Shaping a nanobody to the helices of an Hpt domain

How does a binder grip helices that offer hydrocarbon and charge side by side? The target is an Hpt domain-containing protein from Alphaproteobacteria, and the site mixes leucine, phenylalanine, methionine and alanine with arginine, aspartate and glutamate. Covering the oily groups can pay, but stripping water from their charged neighbors has a cost.

The target sequence: MTERPDQAGRGKGKKMLTNGRTKRRQASKTEAADPAIFDRAQLHQYTAGNGALERELIGLFLGQFAPIRAQLDAAQSGDDWKFAAHTLKGSARSIGAPKIAALAERLETMGYPGPKRRKQAILSELDRAMAAFAMEAEKVVG

The starting nanobody: DVQLVESGGGLVQPGGSLRLSCAASESIFPNDIMAWYRQGPGEQRELVAVIAGDTDTAYADSVKGRFTISRDNAKNMVYLLMSNLRPEDTAVYYCNRIRKGPWGQGTQVTVSS

This is the structural model for those sequences.
Amino acid sequence: MTERPDQAGRGKGKKMLTNGRTKRRQASKTEAADPAIFDRAQLHQYTAGNGALERELIGLFLGQFAPIRAQLDAAQSGDDWKFAAHTLKGSARSIGAPKIAALAERLETMGYPGPKRRKQAILSELDRAMAAFAMEAEKVVG
Amino acid sequence: DVQLVESGGGLVQPGGSLRLSCAASESIFPNDIMAWYRQGPGEQRELVAVIAGDTDTAYADSVKGRFTISRDNAKNMVYLLMSNLRPEDTAVYYCNRIRKGPWGQGTQVTVSS
């Protein structure tokens, strides 16, 4: 009779070992430019050069990061995860934060729950990028 | 909302060290971006150090390698360890959640021989 209880377990996380490859990918990463922390020209273009609007948008973005970041920590479904990552990506693109946008896209593409070690590494990189962005953006609003 | 009280300032000679403390009146969420600012005589307030998450930091070029920001979320505290202080570090130091007001009274740091 049909004996197909071979339901796939949840061994998905073990595929995401990230040794060795990092060393081999160094040259490729060096060739590809890292996204900028803050692209003031992009923000300037989006705001049509309106300085007051630029300051307002930077303030809103800085203020919304903590709630969005908490949503990523608290996510309990793929929909929760995708909504938070997608929102961060869109906001970061609008404000001229292409590094943060790229990290948010990696989180979105990775999906939920995602490999635990890779997720934590990207979130740490996101926090670091956000600290750097805040430092750069304060020079503008300053 | 959240009130932040700075302390730990004082008079110190060049090359000296101080540790500033920032006590929050309410819980600081782990994802709040916390910062130290300073305002020297006749100067605009400037961002000095930022911490996001537990250990992800950024610093103004003028203090890199000399200042360390840290946080203790269980105690609702943020710290600024300042070493190798210089006369140009003389300022009133403020902590805040990034892009939030209001400002506290700050704590005076004076570096003078």
């Amino acid at each position: 009779m049909t004996e197909r209880p071979d339901q796939a377990g949840r061994g998905k996380g073990k595929k995401m070992l990230t040794n060795g490859r990092t060393k081999r990918r160094q040259a490729s990463k060096t060739e590809a430019a890292d996204p900028a922390i803050f692209d003031r020209a992009q923000l300037h273009q989006y705001t049509a050069g309106n300085g007051a609007l630029e300051r307002e948008l930077i303030g809103l973005f800085l203020g919304q990061f903590a709630p969005i970041r908490a949503q990523l920590d608290a996510a309990q479904s793929g929909d929760d995860w995708k909504f938070a990552a997608h929102t961060l990506k869109g906001s970061a693109r609008s404000i001229g934060a292409p590094k943060i946008a790229a990290l948010a896209e990696r989180l979105e593409t990775m999906g939920y729950p995602g490999p635990k070690r890779r997720k934590q590494a990207i979130l740490s990189e996101l926090d670091r990028a956000m600290a750097a962005f805040a430092m750069e953006a304060e020079k503008v609003v300053g | 909302d959240v009130q932040l009280v700075e302390s730990g300032g004082g008079l110190v000679q060049p090359g000296g060290s101080l540790r500033l403390s920032c006590a929050a009146s309410e819980s600081i969420f782990p994802n709040d971006i916390m910062a130290w600012y300073r305002q020297g005589p006749g100067e605009q307030r400037e961002l000095v150090a930022v911490i996001a998450g537990d250990t992800d930091t950024a610093y103004a070029d003028s203090v890199k390698g000399r200042f360390t920001i840290s946080r203790d979320n269980a105690k609702n505290m943020v710290y600024l360890l300042m070493s190798n202080l210089r006369p140009e570090d003389t300022a009133v130091y403020y902590c805040n959640r990034i892009r939030k007001g209001p400002w506290g009274q700050g704590t005076q740091v004076t570096v003078s021989s």

Every structure and outcome here is a computer prediction, with nothing measured. Residues are numbered sequentially along each chain, without an antibody numbering scheme. Each candidate makes one or more swaps in the nanobody and is compared with the incumbent, the best design so far.

1. What does Ala52Val do in CDR2? It is predicted to strengthen binding. Alanine touches only the target's Asp127, while valine also reaches Phe65, Met130 and Ala131, probably filling spare room over a nonpolar patch. This candidate becomes the incumbent.

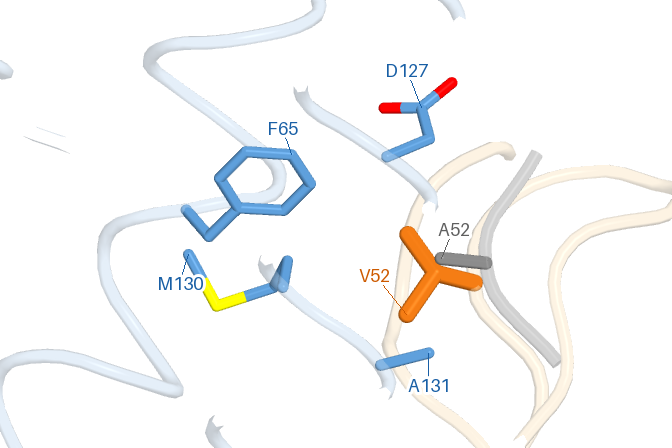
Ala52Val beside the target's Phe65, Asp127, Met130 and Ala131, with the old side chain gray, the new one orange and target residues blue. Here and below, any dashes link polar atoms that lie close in one sampled model; the text counts only contacts that most of the models share.

2. How does Arg99Tyr fare in CDR3? It is predicted to be tolerated, with no clear gain. Arginine lies against the target's Gly59 and Gly63; tyrosine contacts Gly59 and Leu62 and hydrogen-bonds to Glu138. The new bond may only repay the cost of displacing water. The incumbent stays.

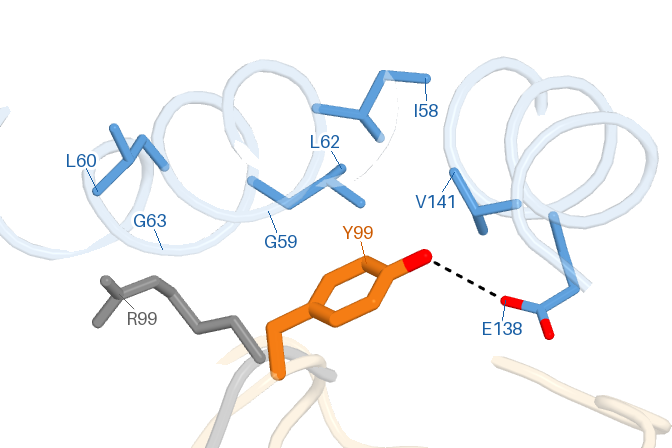
Arg99Tyr with target residues including Gly59, Leu62, Gly63 and Glu138.

3. What comes of Thr57Phe in CDR2? The candidate underperforms in silico and is dropped. Both side chains merely graze the target's Ala131, so the ring finds no new partner, and the contacts leave the decline unexplained.

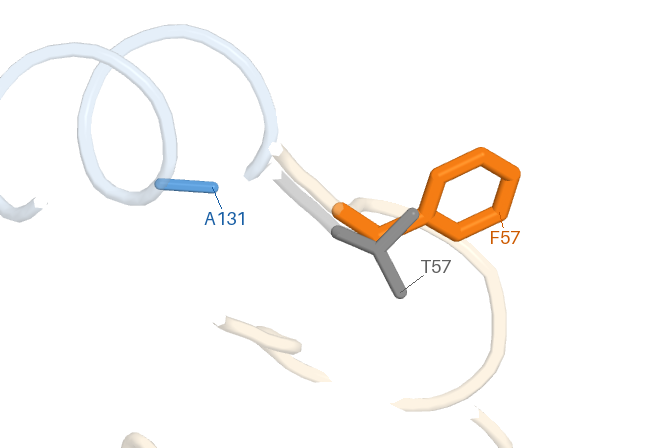
Thr57Phe near the target's Ala131.

4. What happens with Asn31Tyr/Arg99Phe, in CDR1 and CDR3? The pair is predicted to improve binding greatly. Tyr31 keeps asparagine's contacts with the target's Ala66 and Arg69, adds Phe65, and hydrogen-bonds to Arg69. Phe99 trades arginine's perch on Gly59 and Gly63 for a spread across Ile58, Gly59, Leu62, Glu138 and Val141. The binder's Tyr37 and Ile98 also pick up Glu138 and Ala134, respectively. Both rings plausibly bury more nonpolar surface, though neither can be credited alone. Both carry forward.

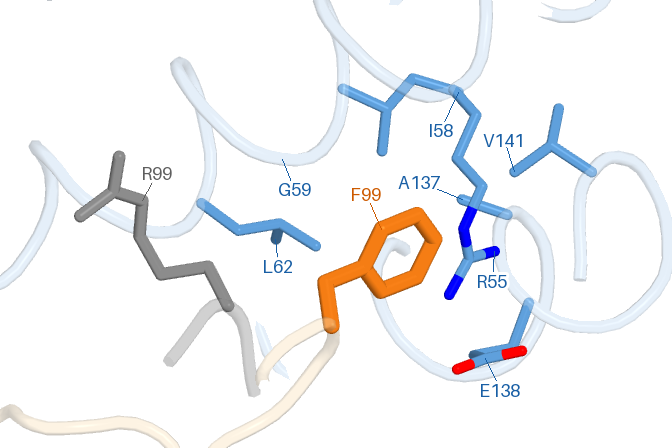
Arg99Phe with target residues including Ile58, Gly59, Leu62, Glu138 and Val141.

5. What is the effect of Asp56Ala in CDR2? The swap is predicted to be advantageous. Aspartate forms a salt bridge with the target's Arg128 but also sits close to the negatively charged Asp127. Alanine rests against both without a charge, suggesting that the bridge does not cover the costs of repulsion and lost hydration. Ala56 joins the incumbent.

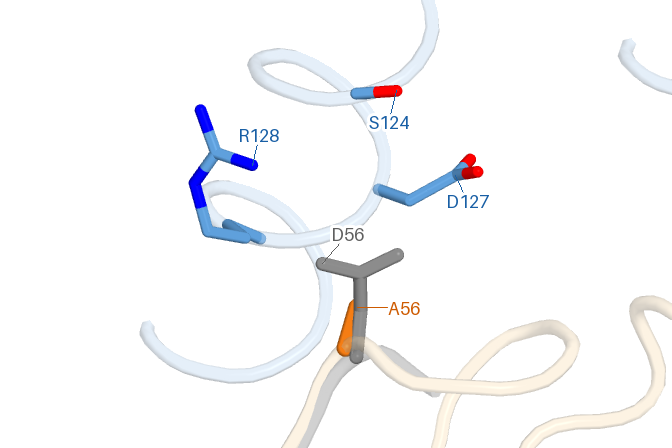
Asp56Ala beside the target's Ser124, Asp127 and Arg128.

6. And Ala56Phe, at the same position? It is predicted to be severely damaging. The ring retains the target's Asp127 and Arg128 and adds Ser124, but all are polar, and it may crowd them or screen them from water. Alanine stays.

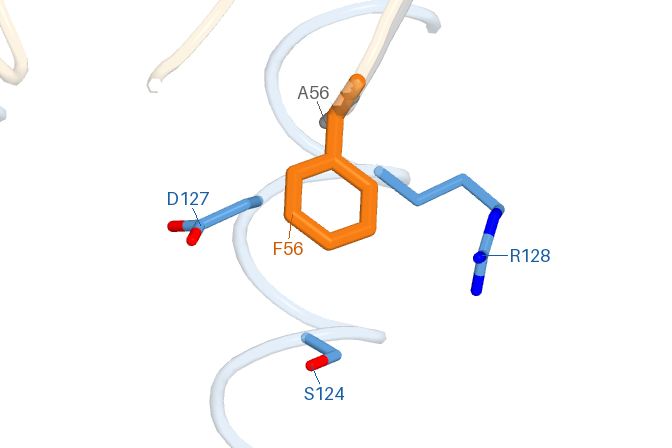
Ala56Phe with the target's Ser124, Asp127 and Arg128.

7. Where does Val50Ala in CDR2 lead? Binding is predicted to weaken sharply. Valine sits snugly on the target's Ala131 and Met135, which alanine hardly reaches, and the binder's Ile33 loses Leu62. Removing two methyl groups probably leaves a gap in the hydrophobic center. Valine is kept.

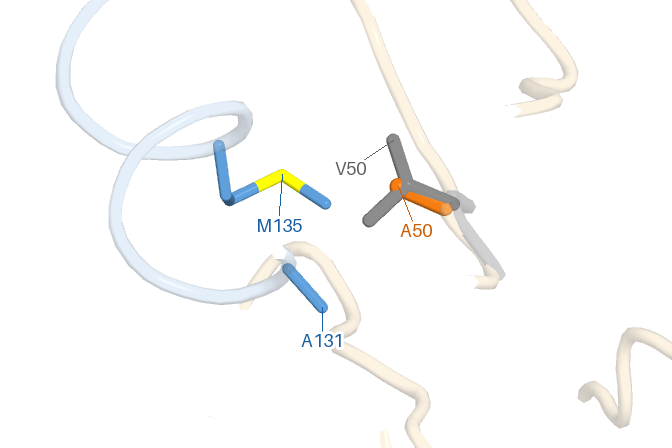
Val50Ala opposite the target's Ala131 and Met135.

8. Does Lys100Thr in CDR3 make a difference? The prediction is essentially unchanged. Neither residue makes lasting contact with the target, which likely explains the indifference. The incumbent stands.

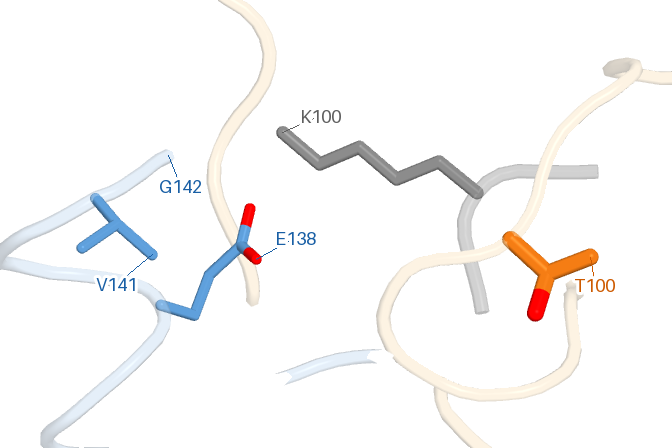
Lys100Thr shown with the target's Glu138, Val141 and Gly142.

9. How does Ile33Ser/Tyr59Gly, in CDR1 and CDR2, compare? It underperforms badly in silico. Ile33 lies against the target's Leu62 and Met130, and Tyr59 brushes Met135, while neither replacement holds a contact. The nanobody shifts position, and its Tyr31 leaves Phe65. Losing a hydrophobic anchor could explain this, but so could glycine loosening the backbone. Both swaps are discarded.

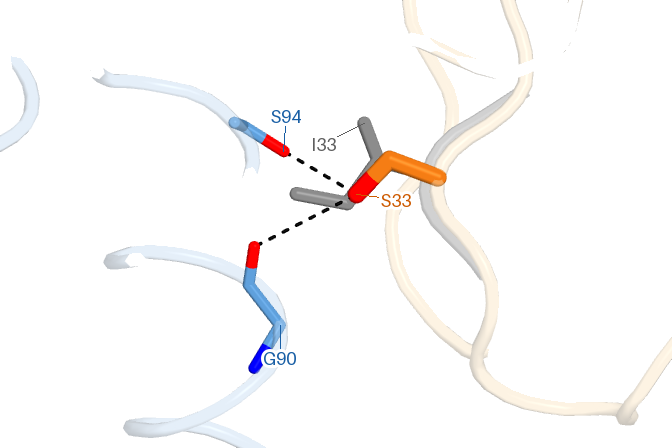
Ile33Ser, with the old binder overlaid on the new pose and the target's Gly90 and Ser94 drawn.

10. What about Ala56Ser? It is predicted to impair binding. Serine touches the same target residues, Asp127 and Arg128, so the contacts alone give no reason. Its hydroxyl may shed water without gaining a hydrogen bond. Alanine remains, and its lead over aspartate, phenylalanine and serine suggests a preference for something both small and nonpolar.

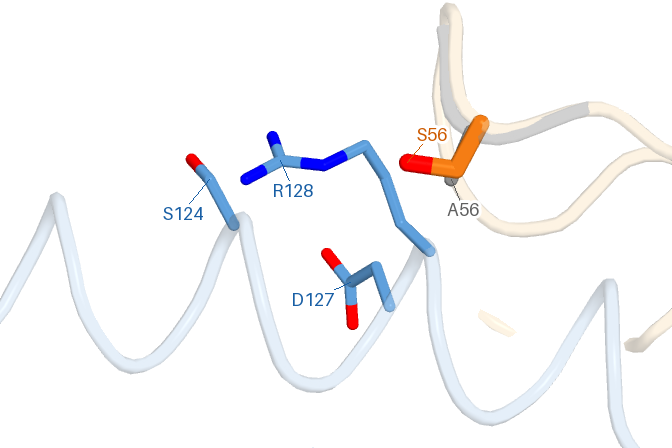
Ala56Ser next to the target's Ser124, Asp127 and Arg128.

11. What follows from Tyr31Ser in CDR1? Predicted binding weakens. Tyrosine now hydrogen-bonds to the target's Arg69 and Asp73 and leans on Phe65. Serine still touches Ala66 and Arg69 and bonds to the Ala66 backbone, but gives up tyrosine's bonds and Phe65. The ring's reach seems to matter, and Tyr31 is retained.

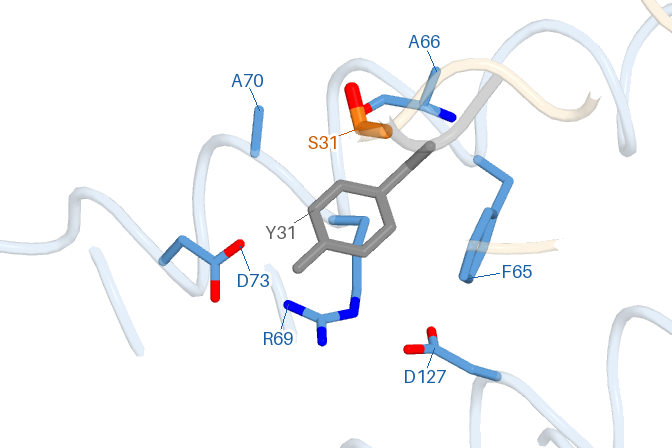
Tyr31Ser with target residues including Phe65, Ala66, Arg69 and Asp73.

12. How does Lys100Gln turn out? It is predicted to be neutral. Glutamine, like lysine, has no stable partner on the target. The binder's Tyr31 loses its hydrogen bond to Asp73 at no evident cost. The incumbent keeps its place.

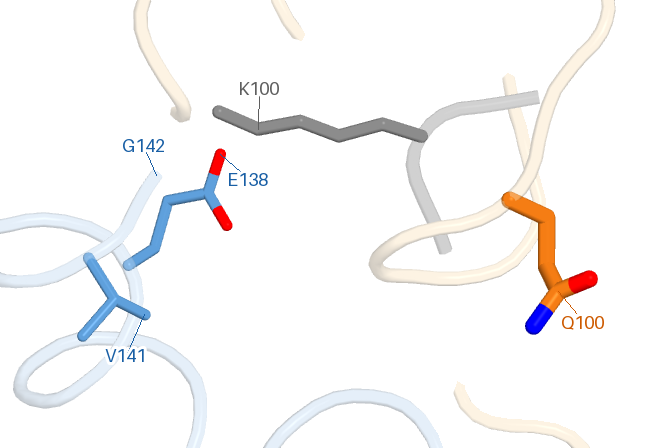
Lys100Gln shown with the target's Glu138, Val141 and Gly142.

13. What does Val52Leu/Tyr59Ala do within CDR2? The combination is predicted to be damaging. Leucine keeps the target's Phe65, Asp127 and Met130 but loses Ala131, while position 59 skims Met135 as before. Nearby contacts rearrange, with the binder's Tyr31 leaving Phe65 and Ile33 leaving Leu62. Leucine may fit less neatly than valine, although removing Tyr59 could be responsible instead. Neither swap is adopted.

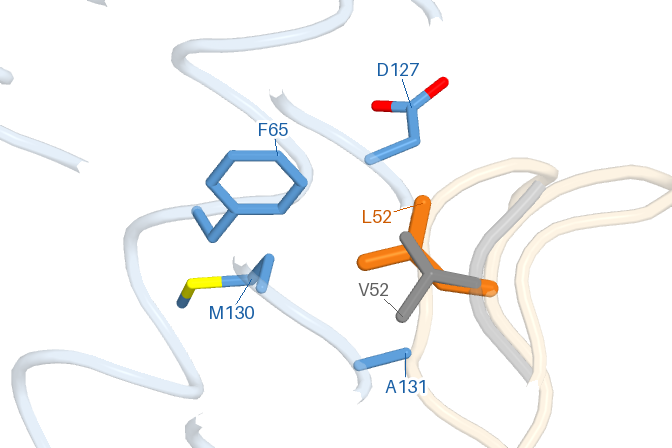
Val52Leu with the target's Phe65, Asp127, Met130 and Ala131.

14. What is the result of Ile98Pro in CDR3? It outperforms the incumbent in silico. Proline keeps the target's Leu62 and Ala134 and lets go of Glu138. Elsewhere, the binder's Ile33 gains Phe65, Tyr37 gains Glu138 and Val50 gains Ala134, while Phe99 loses Gly59 and Tyr31 loses its bond to Asp73. Proline may stiffen the loop and let its neighbors settle closer. It carries forward.

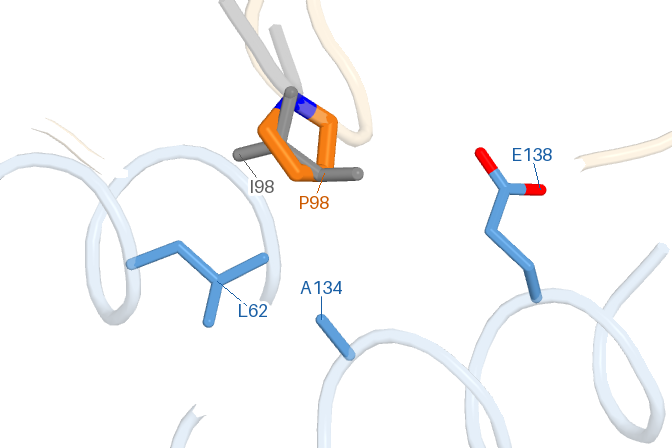
Ile98Pro beside the target's Leu62, Ala134 and Glu138.

15. Does Ala58Ile in CDR2 change the picture? It is predicted to be tolerated, without a clear benefit. Isoleucine adds the target's Ala132 to alanine's Ala131 and Met135, and the binder's Phe99 gains Val141. However, Val50 loses Ala134 and Pro98 loses Leu62, so the changes may cancel. The incumbent holds.

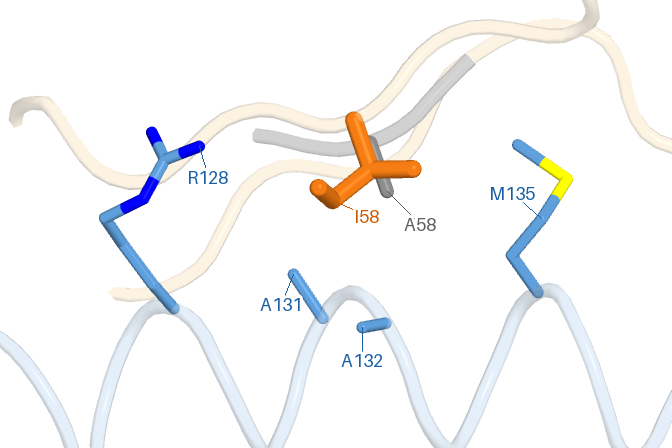
Ala58Ile with the target's Arg128, Ala131, Ala132 and Met135.

The best design overall is candidate 14, carrying Asn31Tyr/Ala52Val/Asp56Ala/Ile98Pro/Arg99Phe. It far outperforms the starting nanobody in silico, and its interface is predicted with confidence.

Its sequence: DVQLVESGGGLVQPGGSLRLSCAASESIFPYDIMAWYRQGPGEQRELVAVIVGDTATAYADSVKGRFTISRDNAKNMVYLLMSNLRPEDTAVYYCNRPFKGPWGQGTQVTVSS

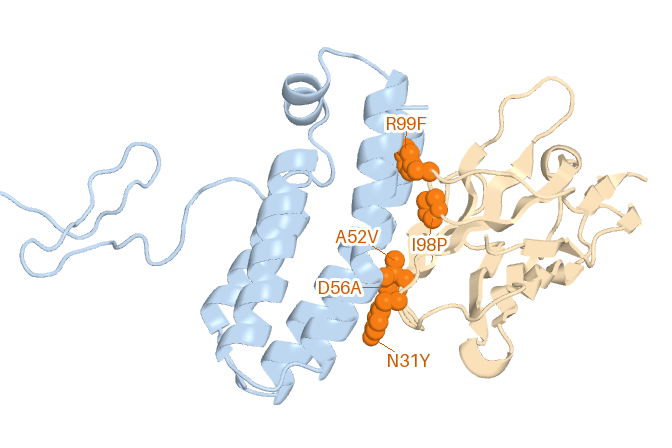
The final complex, with the target pale blue, the binder pale orange and side chains that differ from the start as orange spheres.

So what does this target want? The predictions favor close nonpolar cover over its Leu62, Phe65, Met130, Ala131, Ala134 and Met135. The binder supplies this with valines at 50 and 52, proline at 98, and Ile33, Leu47 and Ala58 around them. Aromatic rings flank that center: Tyr31 lies on the target's Phe65 and hydrogen-bonds to Arg69, while Phe99 covers Ile58 and Leu62. The framework's Tyr37 adds a hydrogen bond to the target's Glu138. Opposite the target's Asp127 and Arg128, binder position 56 does best with plain alanine.

The predictions argue against shrinking the binder's Tyr31 or Val50, putting an acid, hydroxyl or large ring at 56, or placing phenylalanine at 57. Ile33 and Tyr59 are safest left alone, though neither is tested singly. Extra bulk at 58 and the swaps at 100 bring no clear predicted gain.